# Mutations in a minibinder against a Mor transcription activator domain-containing protein

The target was a Mor transcription activator domain-containing protein from Gammaproteobacteria.

Target sequence: MTLVEEIAQEAGLEVMMLVCQIWGGQTLYIPDNPKPDHPIAQDIGYENLLHLVALYGGQTIHPPSLERPHLAQRAKARFLKQTGLSERRIAWVLGVSVNRIKYMLNGNKANAQWHERQEMEQELGA

Starting minibinder: SVTYKELENLLLKALKAANKGDKKKTKKYLKKYEKKFKKFTKTAPKEDVNKIFLIGEASKQIVKMAAAQ

Modelled complex:
């Protein structure tokens, strides 16, 4: 059973997806008794961190890198915003500018749609 | 109507089947997920659609990784 299958089954699909999106391809230490202000809790929520602690407290895990389809970027940004991540942290996670995140999330729809179209056309047309 | 929880359950079943090497059930559950997800997008709140879409894409990639092992 792989790491991600264990997380998905025991902690849930949402926790599995968050871990892979934020720390995919990285080394992640799971504390065995974190406080609510722990950086992982700030990224995914304390309740979700406690699910990871139950599985891997005091251990290091190596979440896989997931493919990042371009058409999913707005959906990823919105989900990470709902989780509580700052726009700067979302930008870092997704590998795009903070201004791009602001346009995707905060209601400058015409500009965000235009930038998204240009990015998609560049990827598909190149 | 199709619910968020129903979609999650289909993805979990697909992952479980993939972990056991049952390619027939894996494909079956992913096909059901895709069909019901399409219906879910027509009626559900946009934020729920975005959330389950992302979980679904991650789950499909993990299923591919399990099949490659």

All structures and binding effects described here were computed, not measured.

## Trial 1

With Leu12His in binder helix 1 and Lys51Ile in helix 3, computed binding went down sharply. Leu12 had packed on target Ala8 and Leu13, while Lys51 had touched target Phe79 and formed a salt bridge with Glu14. The variant could not be placed reliably, and neither mutation could be singled out.

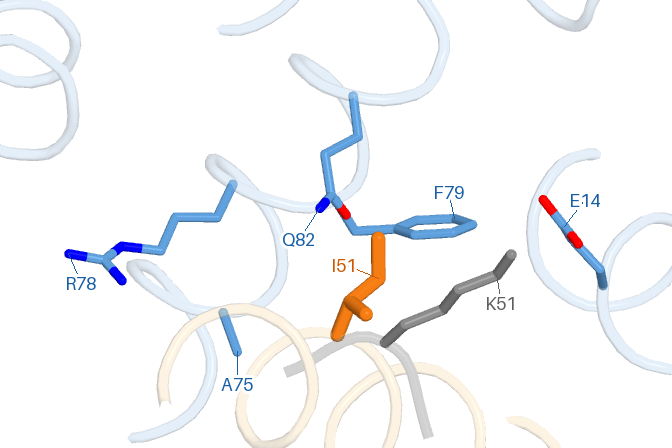
Lys51Ile overlaid on the earlier pose near target Glu14 and Phe79, with the old side chain gray, the new one orange and target residues blue. Here and below, any dashes link polar atoms that lie close in one sampled model; a bond that most other predictions lack is treated as absent in the text.

## Trial 2

Leu12Met and Lys51Arg together were predicted to be harmless, without displacing the incumbent. Met12 kept leucine's contacts and added target Gln9. Arg51 only grazed target Glu14 and Gln82, suggesting that the salt bridge was dispensable here.

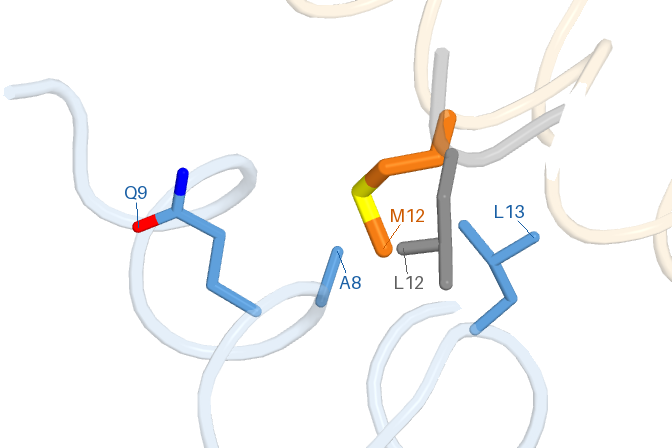
Leu12Met beside target Ala8, Gln9 and Leu13.

## Trial 3

Asn50Phe, in helix 3, ranked worse than the incumbent. Neither side chain made lasting contact with the target, so the ring apparently added bulk without finding a partner. Binder Leu54 also lost its packing on target Met17.

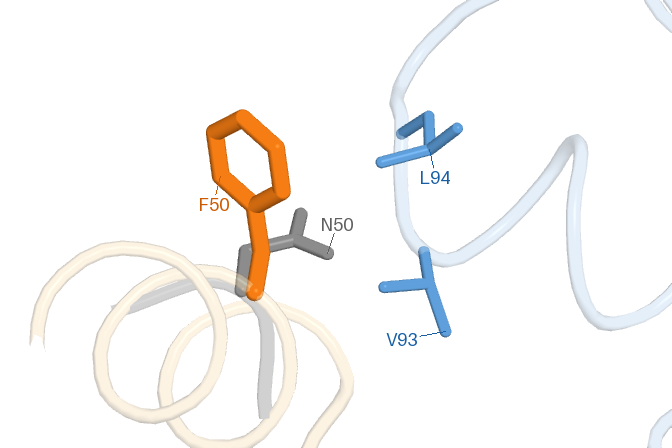
Asn50Phe with target Val93 and Leu94, the old binder overlaid on the new pose.

## Trial 4

Ile55Arg, in helix 3, was predicted to impair binding severely. Isoleucine had rested on target Leu13, Glu14 and Met17, and arginine gave no dependable pose. Despite the nearby glutamate, a long, charged side chain probably suited this largely nonpolar patch poorly.

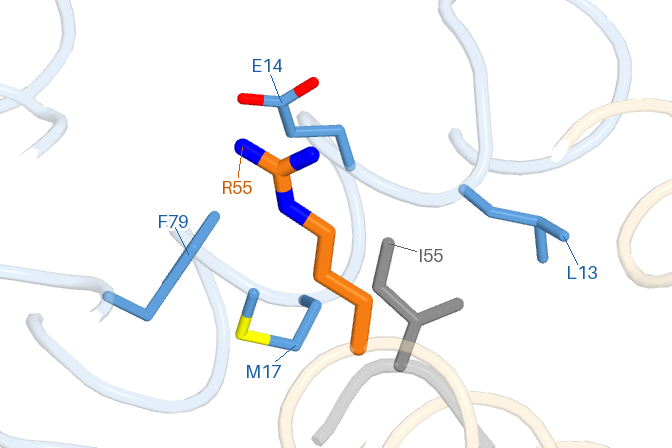
Ile55Arg overlaid on the earlier pose near target Leu13, Glu14 and Met17.

## Trial 5

For Gln61Val with Ile62Lys, both in helix 3, predicted affinity was far lower. Gln61 had packed on target Leu66 and Glu67 and hydrogen-bonded to the latter's backbone, while Ile62 had covered target Val4 and Met16. The variant's placement was uncertain; losing the hydrogen bond or burying a charge could each have been responsible.

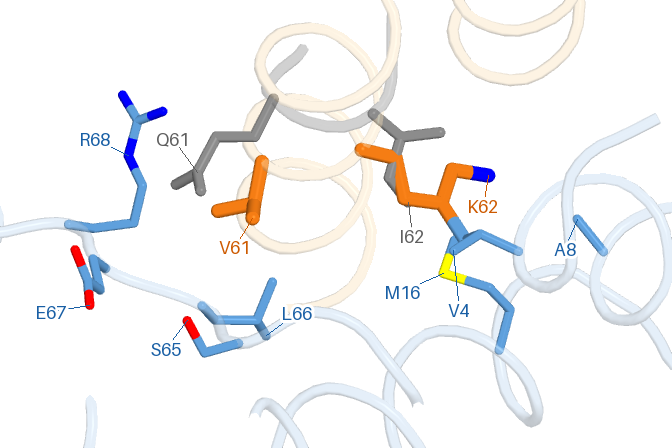
Gln61Val and Ile62Lys near target Val4, Met16, Leu66 and Glu67.

## Trial 6

Asn50Phe combined with Leu54Asn, both in helix 3, ranked better and became the incumbent. The binder shifted, and Phe50 now packed on target Val93 and Leu94. Leu54 had lain against target Met17, Lys76 and Phe79, whereas Asn54 hydrogen-bonded to Lys76. Binder Lys16 gained contacts with target Glu5 and Gln9, while binder Leu12 left target Leu13.

Since Asn50Phe alone had ranked worse, the smaller, polar Asn54 plausibly allowed a pose in which the ring found hydrophobic partners. Leu54Asn was not tried alone.

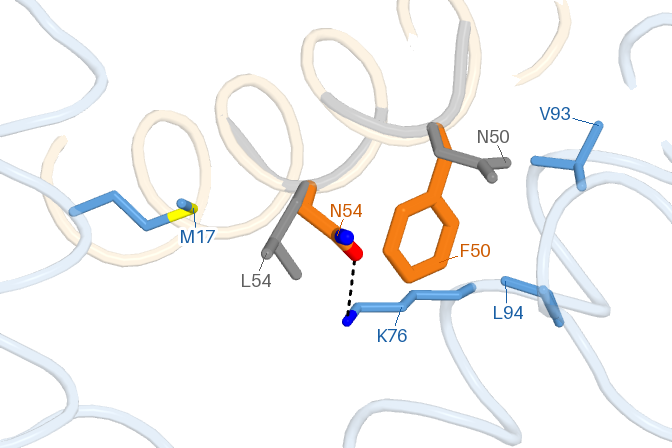
Asn50Phe and Leu54Asn with target Met17, Lys76, Val93 and Leu94, the old binder overlaid on the new pose.

## Trial 7

Phe53Glu, in helix 3, was predicted to improve binding and was carried forward. Phe53 had packed on target Lys76, Phe79, Leu80 and Leu94; Glu53 instead formed a salt bridge with Lys76. The pose shifted again, bringing binder Lys46 onto target Phe79 and binder Glu47 onto target Leu85. Phe50 now covered much of the surface that Phe53 had vacated, so the design may have gained a charge pair at little cost in packing.

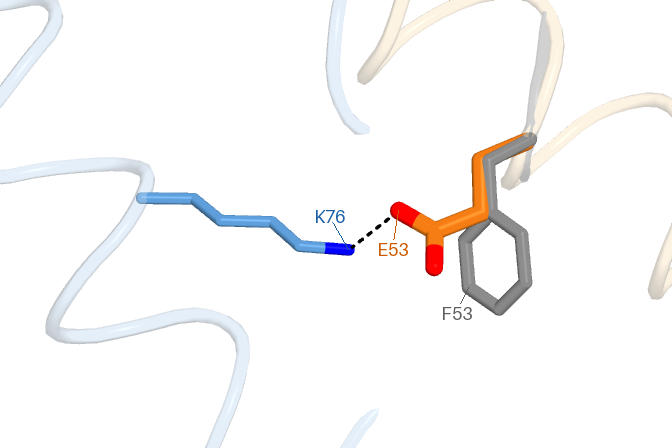
Phe53Glu with target Lys76, the old binder overlaid on the new pose.

## Trial 8

Leu15Lys in helix 1 and Ala58Thr in helix 3 together ranked far worse. Leu15 had only brushed target Ala8, and Ala58 had sat against target Met17. No reliable complex emerged. Branched threonine may have crowded a site suited to alanine, although the new lysine could also have been the cause.

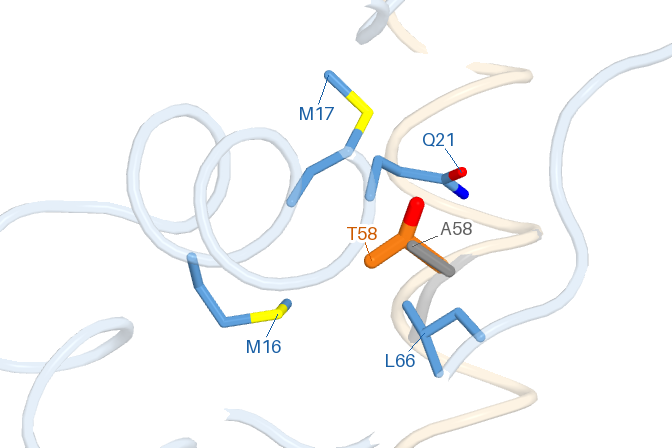
Ala58Thr overlaid on the earlier pose near target Met16 and Met17.

## Trial 9

Gln61Tyr alone made computed binding go down steeply. Glutamine had fitted against the target loop at Leu66 and Glu67, and tyrosine left the pose undetermined. The rigid ring probably could not reproduce the amide's hydrogen bond to that loop's backbone.

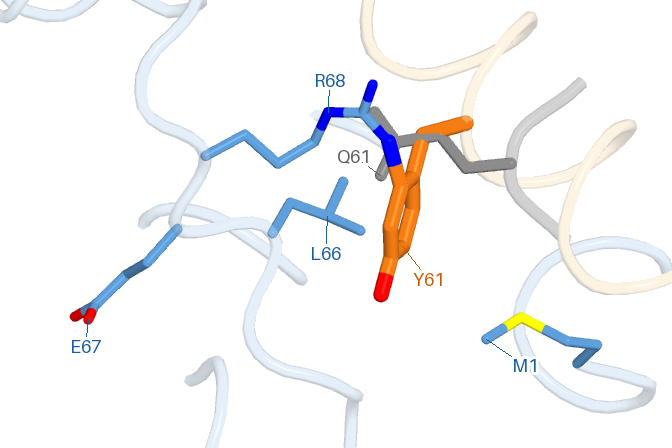
Gln61Tyr near target Leu66, Glu67 and Arg68.

## Trial 10

Glu8Trp, in helix 1, and Gln61Met were jointly predicted to be very harmful. Glu8 had packed on target Leu13, and the variant had no trustworthy pose. Methionine resembles glutamine in length but cannot donate a side-chain hydrogen bond, consistent with the other results at position 61. Tryptophan's bulk may also have contributed.

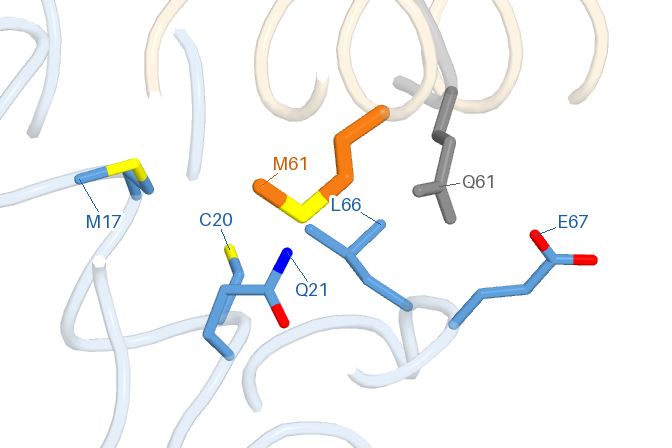
Gln61Met overlaid on the earlier pose near target Leu66 and Glu67.

## Trial 11

With Glu47Gln and Phe50Glu in helix 3, predicted affinity was much lower. Glu47 had touched target Leu85 and Val93 and formed a salt bridge with Arg89; Phe50 had packed on target Lys76, Phe79 and Leu80. The variant could not be positioned with confidence. It lacked both the acid at 47 and the ring at 50, and either loss may have mattered.

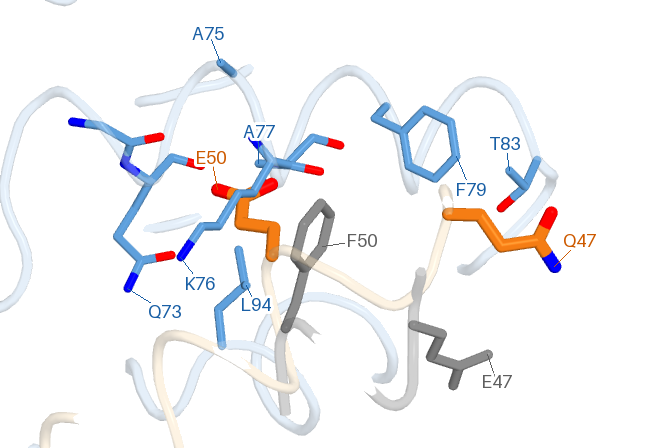
Glu47Gln and Phe50Glu overlaid on the earlier pose near target Lys76, Phe79 and Leu94.

## Trial 12

Ser59Val and Ala66Met, both in helix 3, made computed binding go up, giving a new incumbent. Val59, like serine, only skimmed target Leu13 and Met16. Met66 reached target Met1, whereas alanine had made no persistent contact. Binder Leu15 and Lys16 gained packing on target Val4 and Glu5, respectively, and binder Asn19 hydrogen-bonded to the target's Met1 backbone. A closer fit around the target's N-terminus may explain the gain, though neither mutation was isolated.

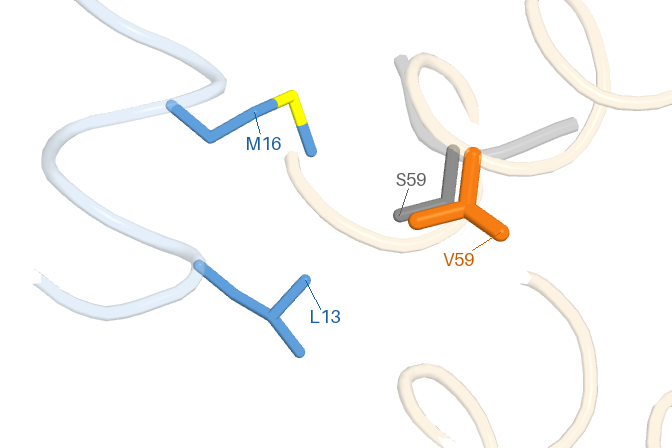
Ser59Val beside target Leu13 and Met16.

## Trial 13

Lys46Leu, in helix 3, was predicted to be harmful. Both side chains packed on target Phe79, and binder Asn54 even gained a hydrogen bond to target Gln21. The contacts did not explain the decline.

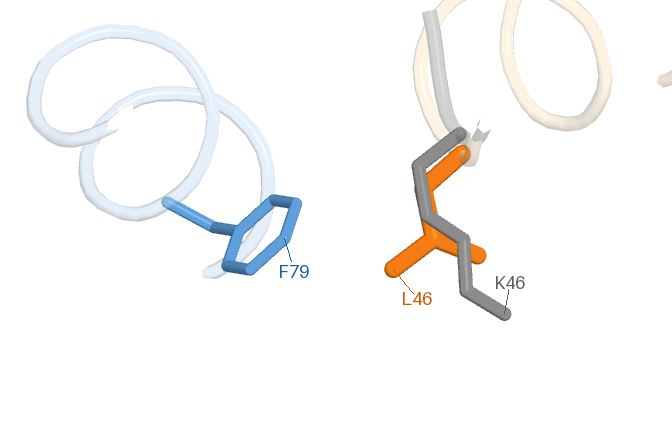
Lys46Leu beside target Phe79.

## Trial 14

Ile55Leu left predicted affinity about the same, and the incumbent was retained. Leucine covered target Leu13, Glu14 and Met17 as isoleucine had. Taken with the arginine result, this suggested that hydrophobic character mattered more than branching.

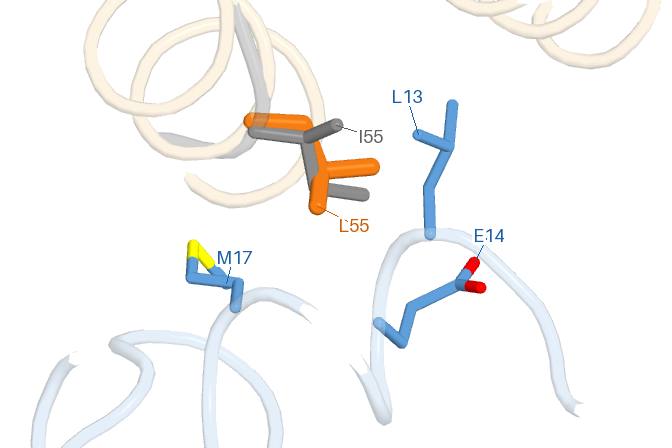
Ile55Leu beside target Leu13, Glu14 and Met17.

## Trial 15

Glu8Met ranked about level with the incumbent and was not adopted. Methionine preserved the packing on target Leu13 and removed a negative charge near target Glu14, but binder Lys51 lost contact with that glutamate. Any repulsion was perhaps minor, or its relief was offset.

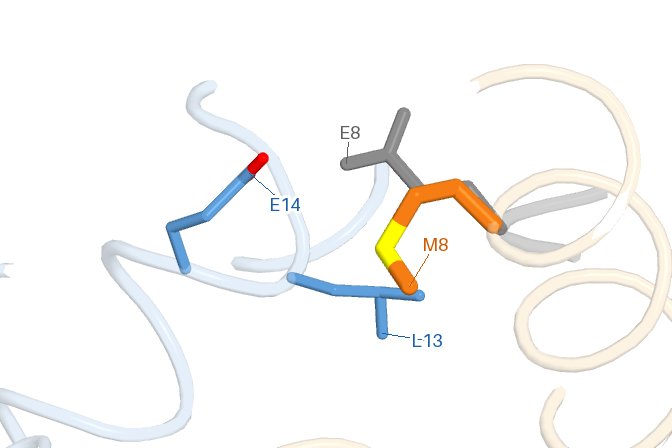
Glu8Met beside target Leu13 and Glu14.

## Trial 16

Lys46Ser with Asn54His was predicted to impair binding. Ser46 gave up the packing on target Phe79. His54 kept target Met17, added Pro69, Leu71 and Phe79, and hydrogen-bonded to Gln21, but lacked asparagine's hydrogen bonds to target Gln73 and Lys76. Binder Glu47 also lost its salt bridge with target Arg89. The new packing apparently did not compensate, though the two mutations' effects could not be separated.

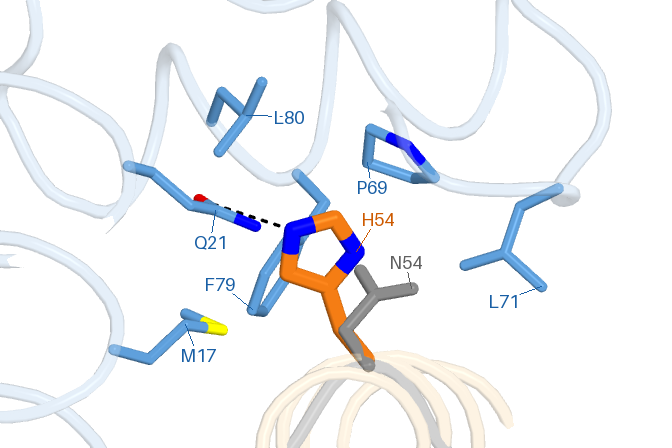
Asn54His with target Met17, Gln21, Pro69, Leu71 and Phe79, the old binder overlaid on the new pose.

## Final design and target preferences

The best design, from trial 12, carried Asn50Phe, Phe53Glu, Leu54Asn, Ser59Val and Ala66Met. It ranked far better than the start, and its interface was predicted with confidence.

Final minibinder: SVTYKELENLLLKALKAANKGDKKKTKKYLKKYEKKFKKFTKTAPKEDVFKIENIGEAVKQIVKMMAAQ

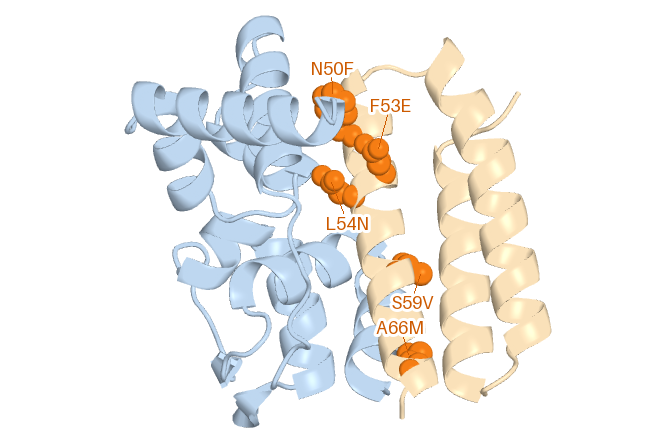
The final complex, with the target pale blue, the binder pale orange and side chains that differ from the start as orange spheres.

The predictions favored an interface carried mainly by binder helix 3, supported by helix 1 along the target's N-terminal helix. Hydrophobic contacts came from isoleucine or leucine at 55, Ala58 and Ile62, which together covered target Val4, Leu13, Met16 and Met17. Methionines at 65 and 66 reached target Met1. Phe50 suited target Phe79 and Leu80, but was favored only in company with Asn54.

The preferred polar residues each had a specific target partner: Glu47 with Arg89, Glu53 with Lys76, Asn54 with Gln73 and Lys76, and Gln61 with the Glu67 backbone. Positions 8, 12 and 51 tolerated some substitution.

The predictions argued against arginine at 55 and against replacing Gln61 or Lys46. Charges at 50 or 62 and extra bulk at 54 or 58 also appeared unfavorable, although that evidence came only from paired mutations.